Q: How can a small protein grip a surface where charged side chains are interspersed with oily patches and exposed backbone? The target is a putative ABC transporter ATP-binding protein from Actinoplanes, and the binder is a 63-residue minibinder.

Target: MPVLTATAAGVRHHRRWLFHDLDVTVSPGDKVAIIGPPGSGRTTVLLALTRRFRLSAGQVQLDGAAALGHVPGVSEPENVLTAAELVRERSLLEGRPPRQQVDWHGLDPALRGFELSPYQRQVLGLIQAQVAQPQLIALDAIDEGLNAAEREQLQALIDEIAATGVAVLMTARDIDETRVATVIRLGGDQ

Starting binder: MTKEELEEKIEELLRENPEFKDYKVIPIGSYYVLVRPGYEPITFSSRRNLYKFLKFLKILFKP

Co-folded model of the target and the binder:
């Protein structure tokens, strides 16, 4: 059973479509990338596909929970809270008891939001998203501010999560397309 | 813009725009949760991010 089905989906901004006639089916454990240049609407598509942004056309169906990880400008760490406090607050938001055991993937849980590197923000976002035990996790701008080694480390973690059956929707300017099942391209008509 | 001014701007946007009439903003801990009929909730880390998002939606709702 698919976890996300988009049928003829589209979002219009003024007189221009950010995307339209989008048909996509996301199965458990699939990795899906939304790629395009800055300003092409990547975050908007990610929010629309997780039913957090209105569609101008078509529909999106989710089978189960879709959780946001790191989404700059929407879901990102509060500067003064530690990573541990941020995960605890996510548990409260999701109505779940705080977990006694958290896999931090090398992240120091005492670091505060302002101390986190872009890579560490992505890792924290994945940890926070998993609190809801979702069928799908959405990550925004997974390439931004990361060097080549960090991009590979993050992709490896995404691959591990996907291998457990959780679908992962991600945005970037570019990605190794051999690591994903589907690529949604924005702003390619230049 | 001060915190008070930003909160006033958010309240003004919600009150004065009919397309937002069923929207609710719920503060939870350090977060602001935007709840809208037919959509999943969005959790914002700051008043400024919430305000920017509402302004963006207002532009998109224009015919």
């Amino acid at each position: 059973m698919p976890v996300l089905t988009a049928t003829a989906a589209g979002v219009r901004h003024h007189r221009r479509w950010l995307f339209h006639d989008l048909d996509v089916t996301v199965s458990p454990g699939d990795k899906v990338a939304i790629i395009g240049p800055p300003g092409s609407g990547r975050t908007t598509v990610l929010l629309a596909l997780t039913r957090r942004f209105r569609l101008s056309a078509g529909q999106v169906q989710l089978d189960g929970a879709a959780a946001l990880g790191h989404v700059p400008g929407v879901s990102e760490p509060e500067n003064v809270l530690t990573a541990a406090e941020l995960v605890r607050e996510r548990s409260l938001l999701e109505g779940r008891p705080p977990r006694q055991q958290v896999d931090w993937h090398g992240l120091d849980p005492a670091l505060r939001g302002f101390e986190l590197s872009p890579y560490q923000r992505q890792v924290l976002g994945l940890i926070q998203a998993q609190v809801a035990q979702p069928q799908l996790i959405a990550l925004d701008a997974i390439d931004e501010g990361l060097n080549a080694a960090e991009r590979e480390q993050l992709q490896a973690l995404i691959d591990e999560i996907a291998a457990t059956g959780v679908a992962v929707l991600m945005t970037a300017r570019d990605i190794d397309e051999t690591r994903v099942a589907t690529v949604i391209r924005l702003g390619g008509d230049q | 813009m001060t915190k008070e001014e930003l909160e006033e701007k958010i309240e003004e946007l919600l009150r004065e725009n009919p397309e937002f009439k069923d929207y609710k903003v719920i503060p939870i801990g350090s977060y602001y949760v935007l709840v809208r009929p037919g959509y999943e909730p969005i959790t914002f880390s700051s008043r400024r991010n919430l305000y920017k998002f509402l302004k963006f939606l207002k532009i998109l709702f224009k015919p």

A: It has to cover the oily patches while giving buried polar groups suitable partners. All structures and binding effects here come from computational prediction, not measurement.

Q: Each mutant builds on the baseline, the best design so far. Binder loop residue E40 pairs backbones with target R51 and lies against R51 and R52. What is the effect of E40K on affinity?

A: Predicted affinity decreases, and no reliable pose emerges. The two arginines probably repel lysine.

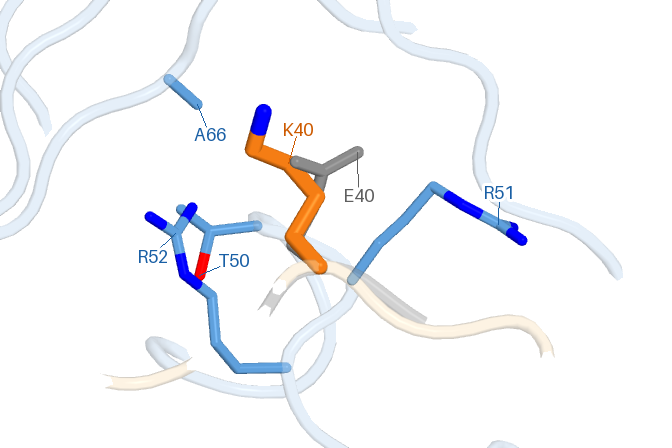
E40K near target R51 and R52, with the old side chain gray, the new one orange and target residues blue. Dashes in these pictures mark polar contacts in a single prediction; only those that persist from model to model count as bonds in the text.

Q: Binder R36 hydrogen-bonds to target R52's backbone, while binder S45 pairs backbones with target V74 and touches E76. Does R36W/S45P make a weaker binder?

A: Yes, weaker in the prediction, with an uncertain pose. Proline cannot donate a backbone hydrogen bond, but either replacement could be responsible.

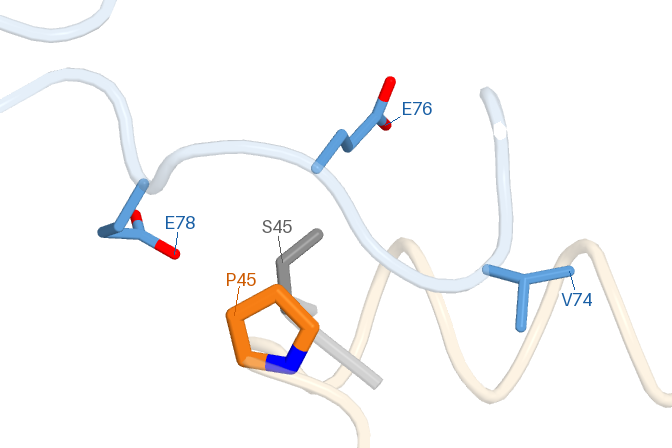
S45P beside target V74, E76 and E78.

Q: Binder loop residue P41 only grazes target R52. Up, down or flat for P41E?

A: Flat, as computed. The backbone gains a hydrogen bond to R52, apparently without net benefit.

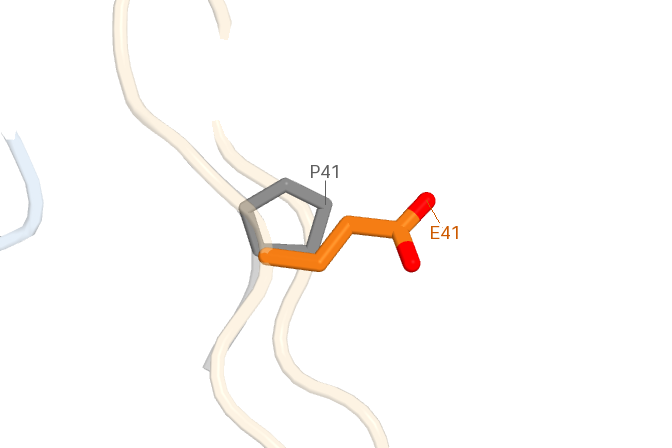
P41E, with no target residue close enough to draw.

Q: Binder Y31 rests on target E89, Y39 on target F53 and R54, and L60 on target H13 and F53, with a backbone bond to R54. What does Y31P/Y39A/S45L/L60R do to the interaction?

A: It is predicted to loosen it, leaving no dependable pose. Losing two rings and putting proline in a strand could both hurt, though no replacement is isolated.

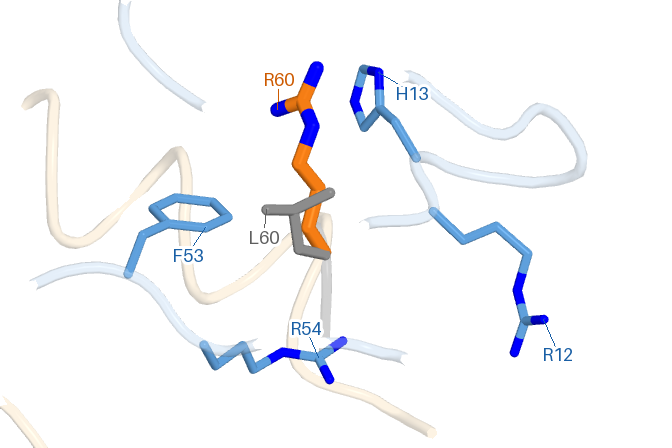
L60R laid onto the earlier pose, near target H13, F53 and R54.

Q: I59, in the binder's second helix, brushes target H13 and H14. Will I59V engage more strongly?

A: No, about as strongly in the model. Valine brushes the same histidines, so the missing carbon seems unimportant.

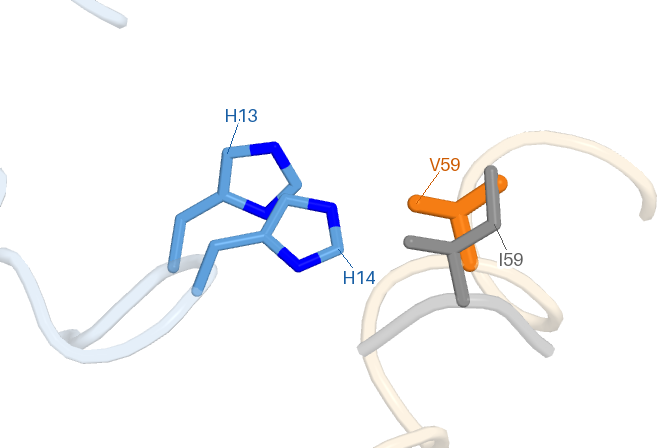
I59V near target H13 and H14.

Q: R36G removes the side chain that bonds to target R52. Tighter, looser or the same?

A: Looser, by prediction, and the pose is unresolved. Glycine may leave this binder loop too flexible.

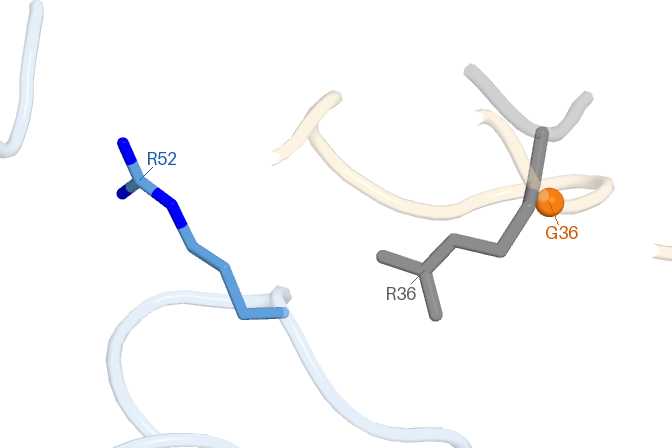
R36G near target R52.

Q: I28, on the binder's first strand, touches target L93. How does I28T/R36K affect affinity?

A: There is no discernible predicted effect. Threonine still meets L93, while lysine finds no lasting partner. Binder F53 gains target L47, and binder F56 moves from target F53 to T44. The arginine's hydrogen bond therefore seems dispensable, at least in this pairing.

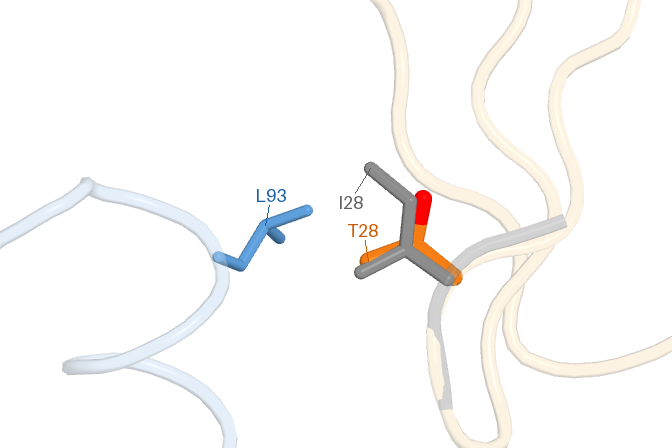
I28T beside target L93.

Q: Binder I42 lies against target R52, and binder N49 touches target G73 and hydrogen-bonds to E76. Does Y31M/I42V/S45R/N49L weaken binding?

A: Yes, it is expected to, and no convincing pose forms. Several contacting residues change together, so the cause is unclear.

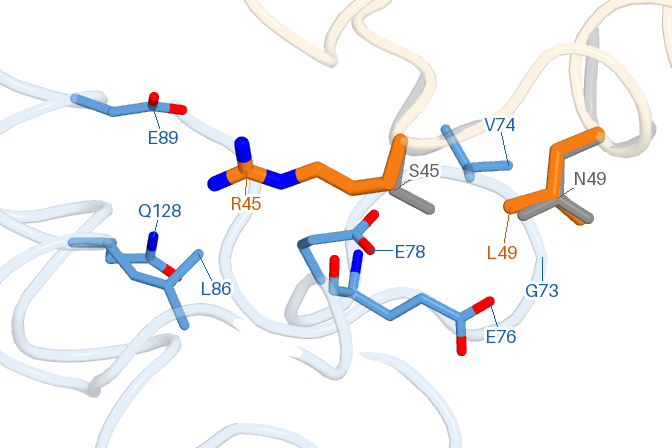
S45R and N49L laid onto the earlier pose, near target G73, V74, E76 and E78.

Q: I42R/S45G alters the binder's contacts with target R52, V74 and E76. Up, down or flat?

A: Down, as modelled, with no trustworthy placement. Arginine beside R52 may be repelled, and glycine may slacken the loop.

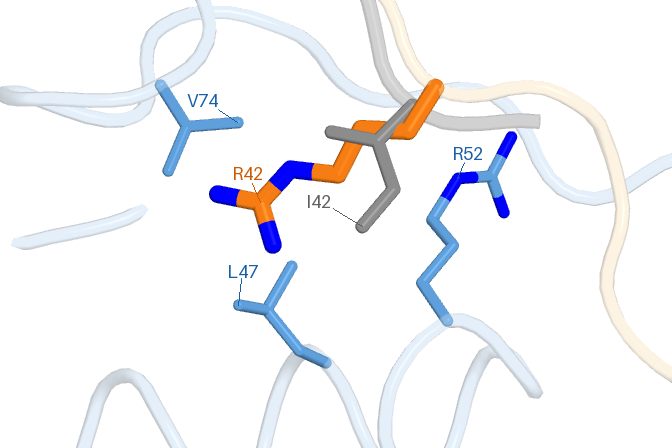
I42R laid onto the earlier pose, near target L47, R52 and V74.

Q: What does S45R alone do, where serine meets target V74 and E76?

A: It loosens the predicted interaction and leaves the pose in doubt. Despite nearby target glutamates, arginine may be too large to sit against this stretch of backbone.

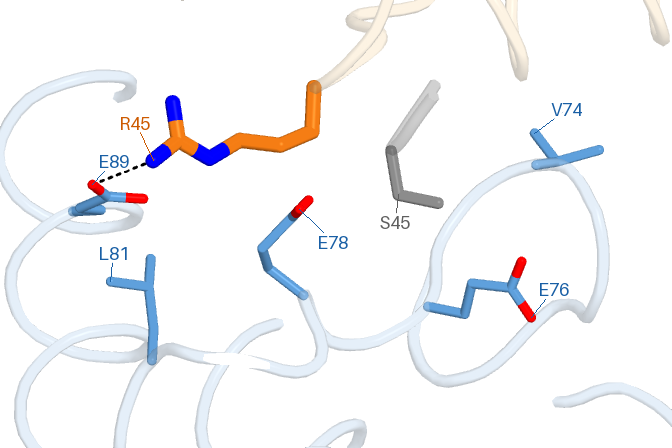
S45R near target V74, E76 and E78.

Q: Binder Y31 touches target E89, and binder L60 meets target H13, F53 and R54. Will Y31F/L60F engage more strongly?

A: Yes, far more strongly in the prediction, and this becomes the baseline. Binder F31 covers target E89, R90 and L93. Binder F60 loses the backbone bond to R54 but adds target L18. Binder Y39 also gains target R52, and I59 settles against target H13. Broader nonpolar burial probably helps, though the credit cannot be divided.

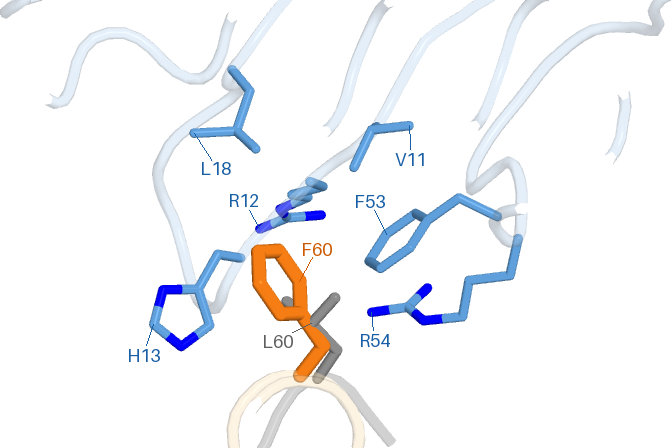
L60F among target H13, L18 and F53.

Q: E40D shortens the binder side chain lying against target R51 and R52. What is the verdict?

A: Looser, as computed. Aspartate keeps those contacts and the backbone pairing, and even adds a salt bridge to R51, so the contacts do not explain the loss.

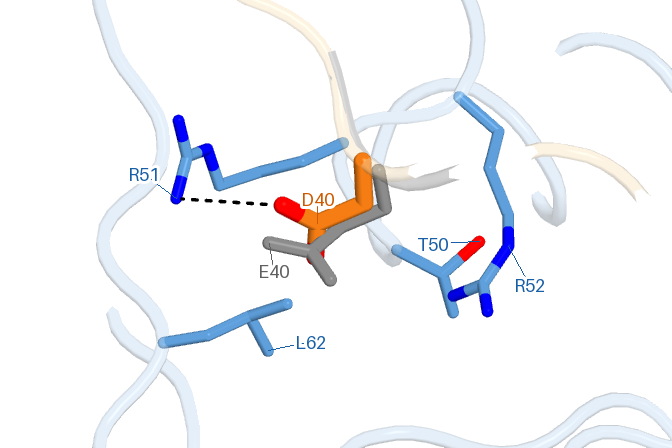
E40D beside target R51 and R52.

Q: T43, on the binder's third strand, touches target L93. What is the effect of T43I on affinity?

A: Predicted affinity increases, and the baseline takes I43. It reaches target R90 as well as L93, although binder I59 slips off target H13. Isoleucine keeps the branching that suits a strand, and probably matches leucine and arginine's hydrocarbon stem better than a hydroxyl does.

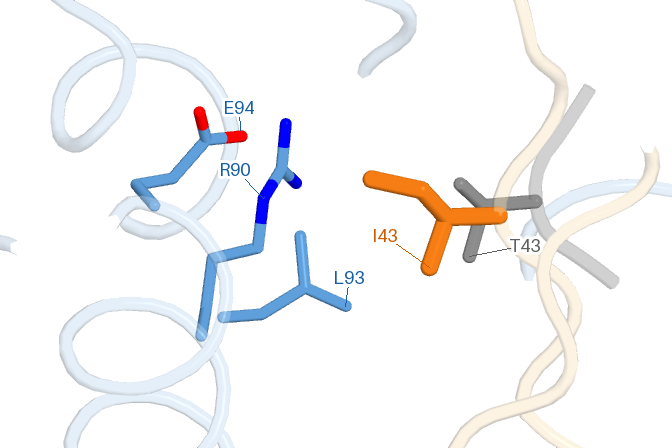
T43I near target R90, L93 and E94.

Q: F61, in the binder's second helix, has no persistent target contact in this baseline. Does F61W weaken binding?

A: No, it is predicted to be equivalent and is not kept. Tryptophan finds no stable partner either.

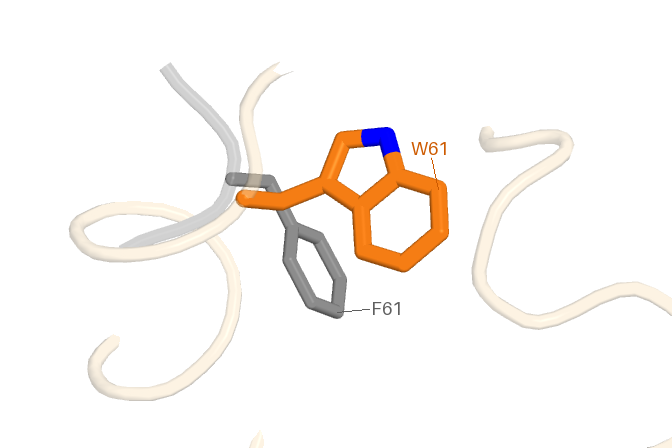
F61W, with no target residue close enough to draw.

Q: Binder S45 now hydrogen-bonds to target E76's backbone. Up, down or flat for S45R on this baseline?

A: Down sharply, in the model. Arginine rests against target E78 and loses the hydrogen bond, suggesting that a small polar side chain fits better.

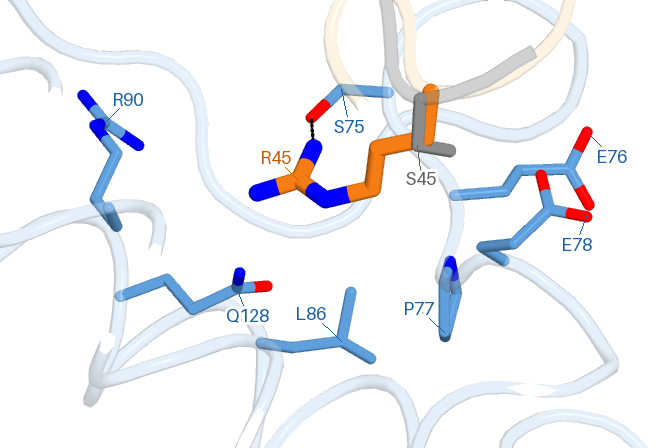
S45R near target E76, P77 and E78.

Q: Binder E40 now touches target L62 as well as R51 and R52. What does E40Q do?

A: Nothing notable: the predicted interaction holds, and the baseline stays. Glutamine keeps the backbone pairing and bonds to the backbone of target G64 and A66, while binder Y39 takes up side-chain contact with R51. Negative charge appears optional here.

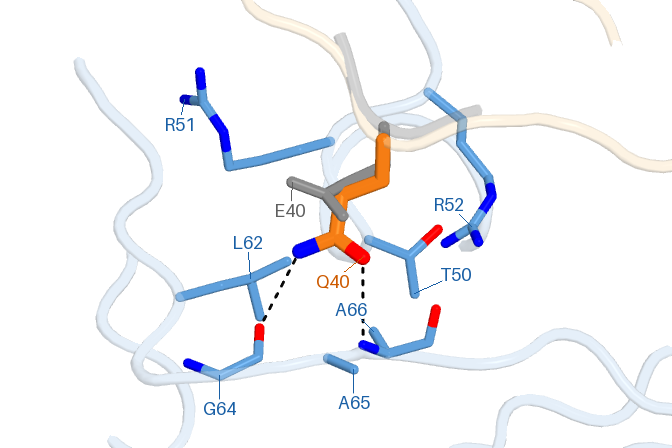
E40Q near target R51, R52, L62, G64 and A66.

Q: N49, in the binder's second helix, now touches only target G73. Will N49I engage more strongly?

A: Yes, more strongly by prediction, and it joins the baseline. Isoleucine lies against target V74 and E76. Asparagine had already lost its hydrogen bond, so a nonpolar side chain probably gains burial at little cost.

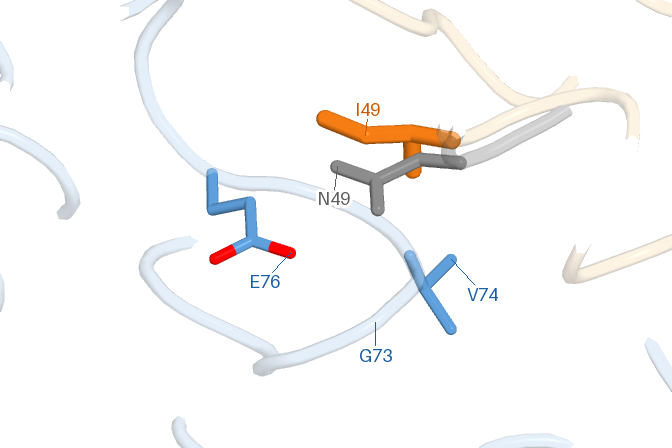
N49I beside target G73, V74 and E76.

Q: Binder E40 meets target R51, R52 and L62, P41 has a backbone bond to target R52, F61 lacks a regular partner, and P63 grazes target H14. What is the verdict on E40D/P41D/F61W/P63N?

A: Tighter, as predicted, and all are kept. Binder D40 loses L62 but forms a salt bridge to R51, D41 keeps the backbone bond, W61 lies on target F53 and R54, and N63 still grazes H14. Binder S30 also gains a hydrogen bond to target E89, and F60 reaches target V11. Earlier, E40D alone was unfavorable and F61W neutral, so the gain may depend on the combination or on the other replacements.

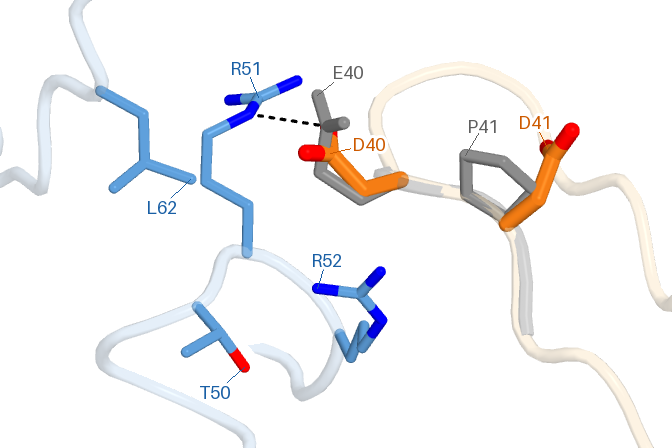
E40D and P41D near target R51, R52 and L62.

Q: Which design is best overall?

A: That one, carrying Y31F/E40D/P41D/T43I/N49I/L60F/F61W/P63N. It is predicted to bind far better than the start, with a confidently modelled interface.

Final binder: MTKEELEEKIEELLRENPEFKDYKVIPIGSFYVLVRPGYDDIIFSSRRILYKFLKFLKIFWKN

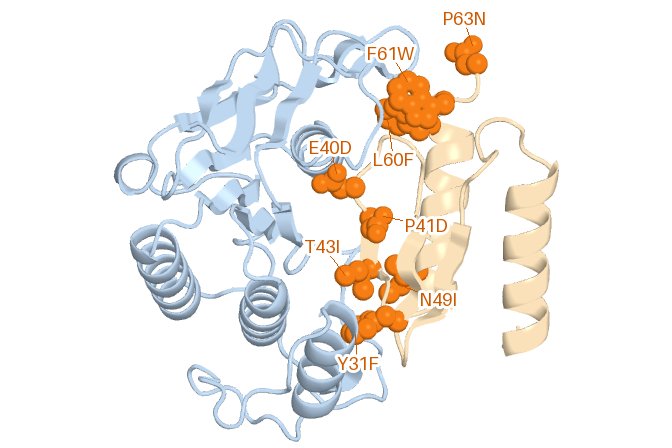
The final complex, with the target pale blue, the binder pale orange and side chains that differ from the start as orange spheres.

Q: What does this target want from a binder?

A: The predictions favor nonpolar cover in three places. Binder F31 and I43 cover the target helix around E89, R90 and L93. Binder F60 reaches target V11, H13, L18 and F53, with Y39, F56, L57 and W61 also meeting F53. Binder I49, F44 and F53 surround target V74. The two isoleucines each help on their own, while F31 and F60 are supported only as a pair.

The predictions also favor keeping the polar anchors: binder positions 38, 40 and 41 make backbone hydrogen bonds to target R51 and R52, and serine at 45 bonds to the backbone of target E76 and E78. Binder position 40 accepts glutamate or glutamine, with aspartate favored only alongside other replacements, and position 59 tolerates valine. The predictions argue against lysine at 40, glycine at 36 and especially arginine at 45. An added salt bridge or a nearby opposite charge does not by itself promise a better design.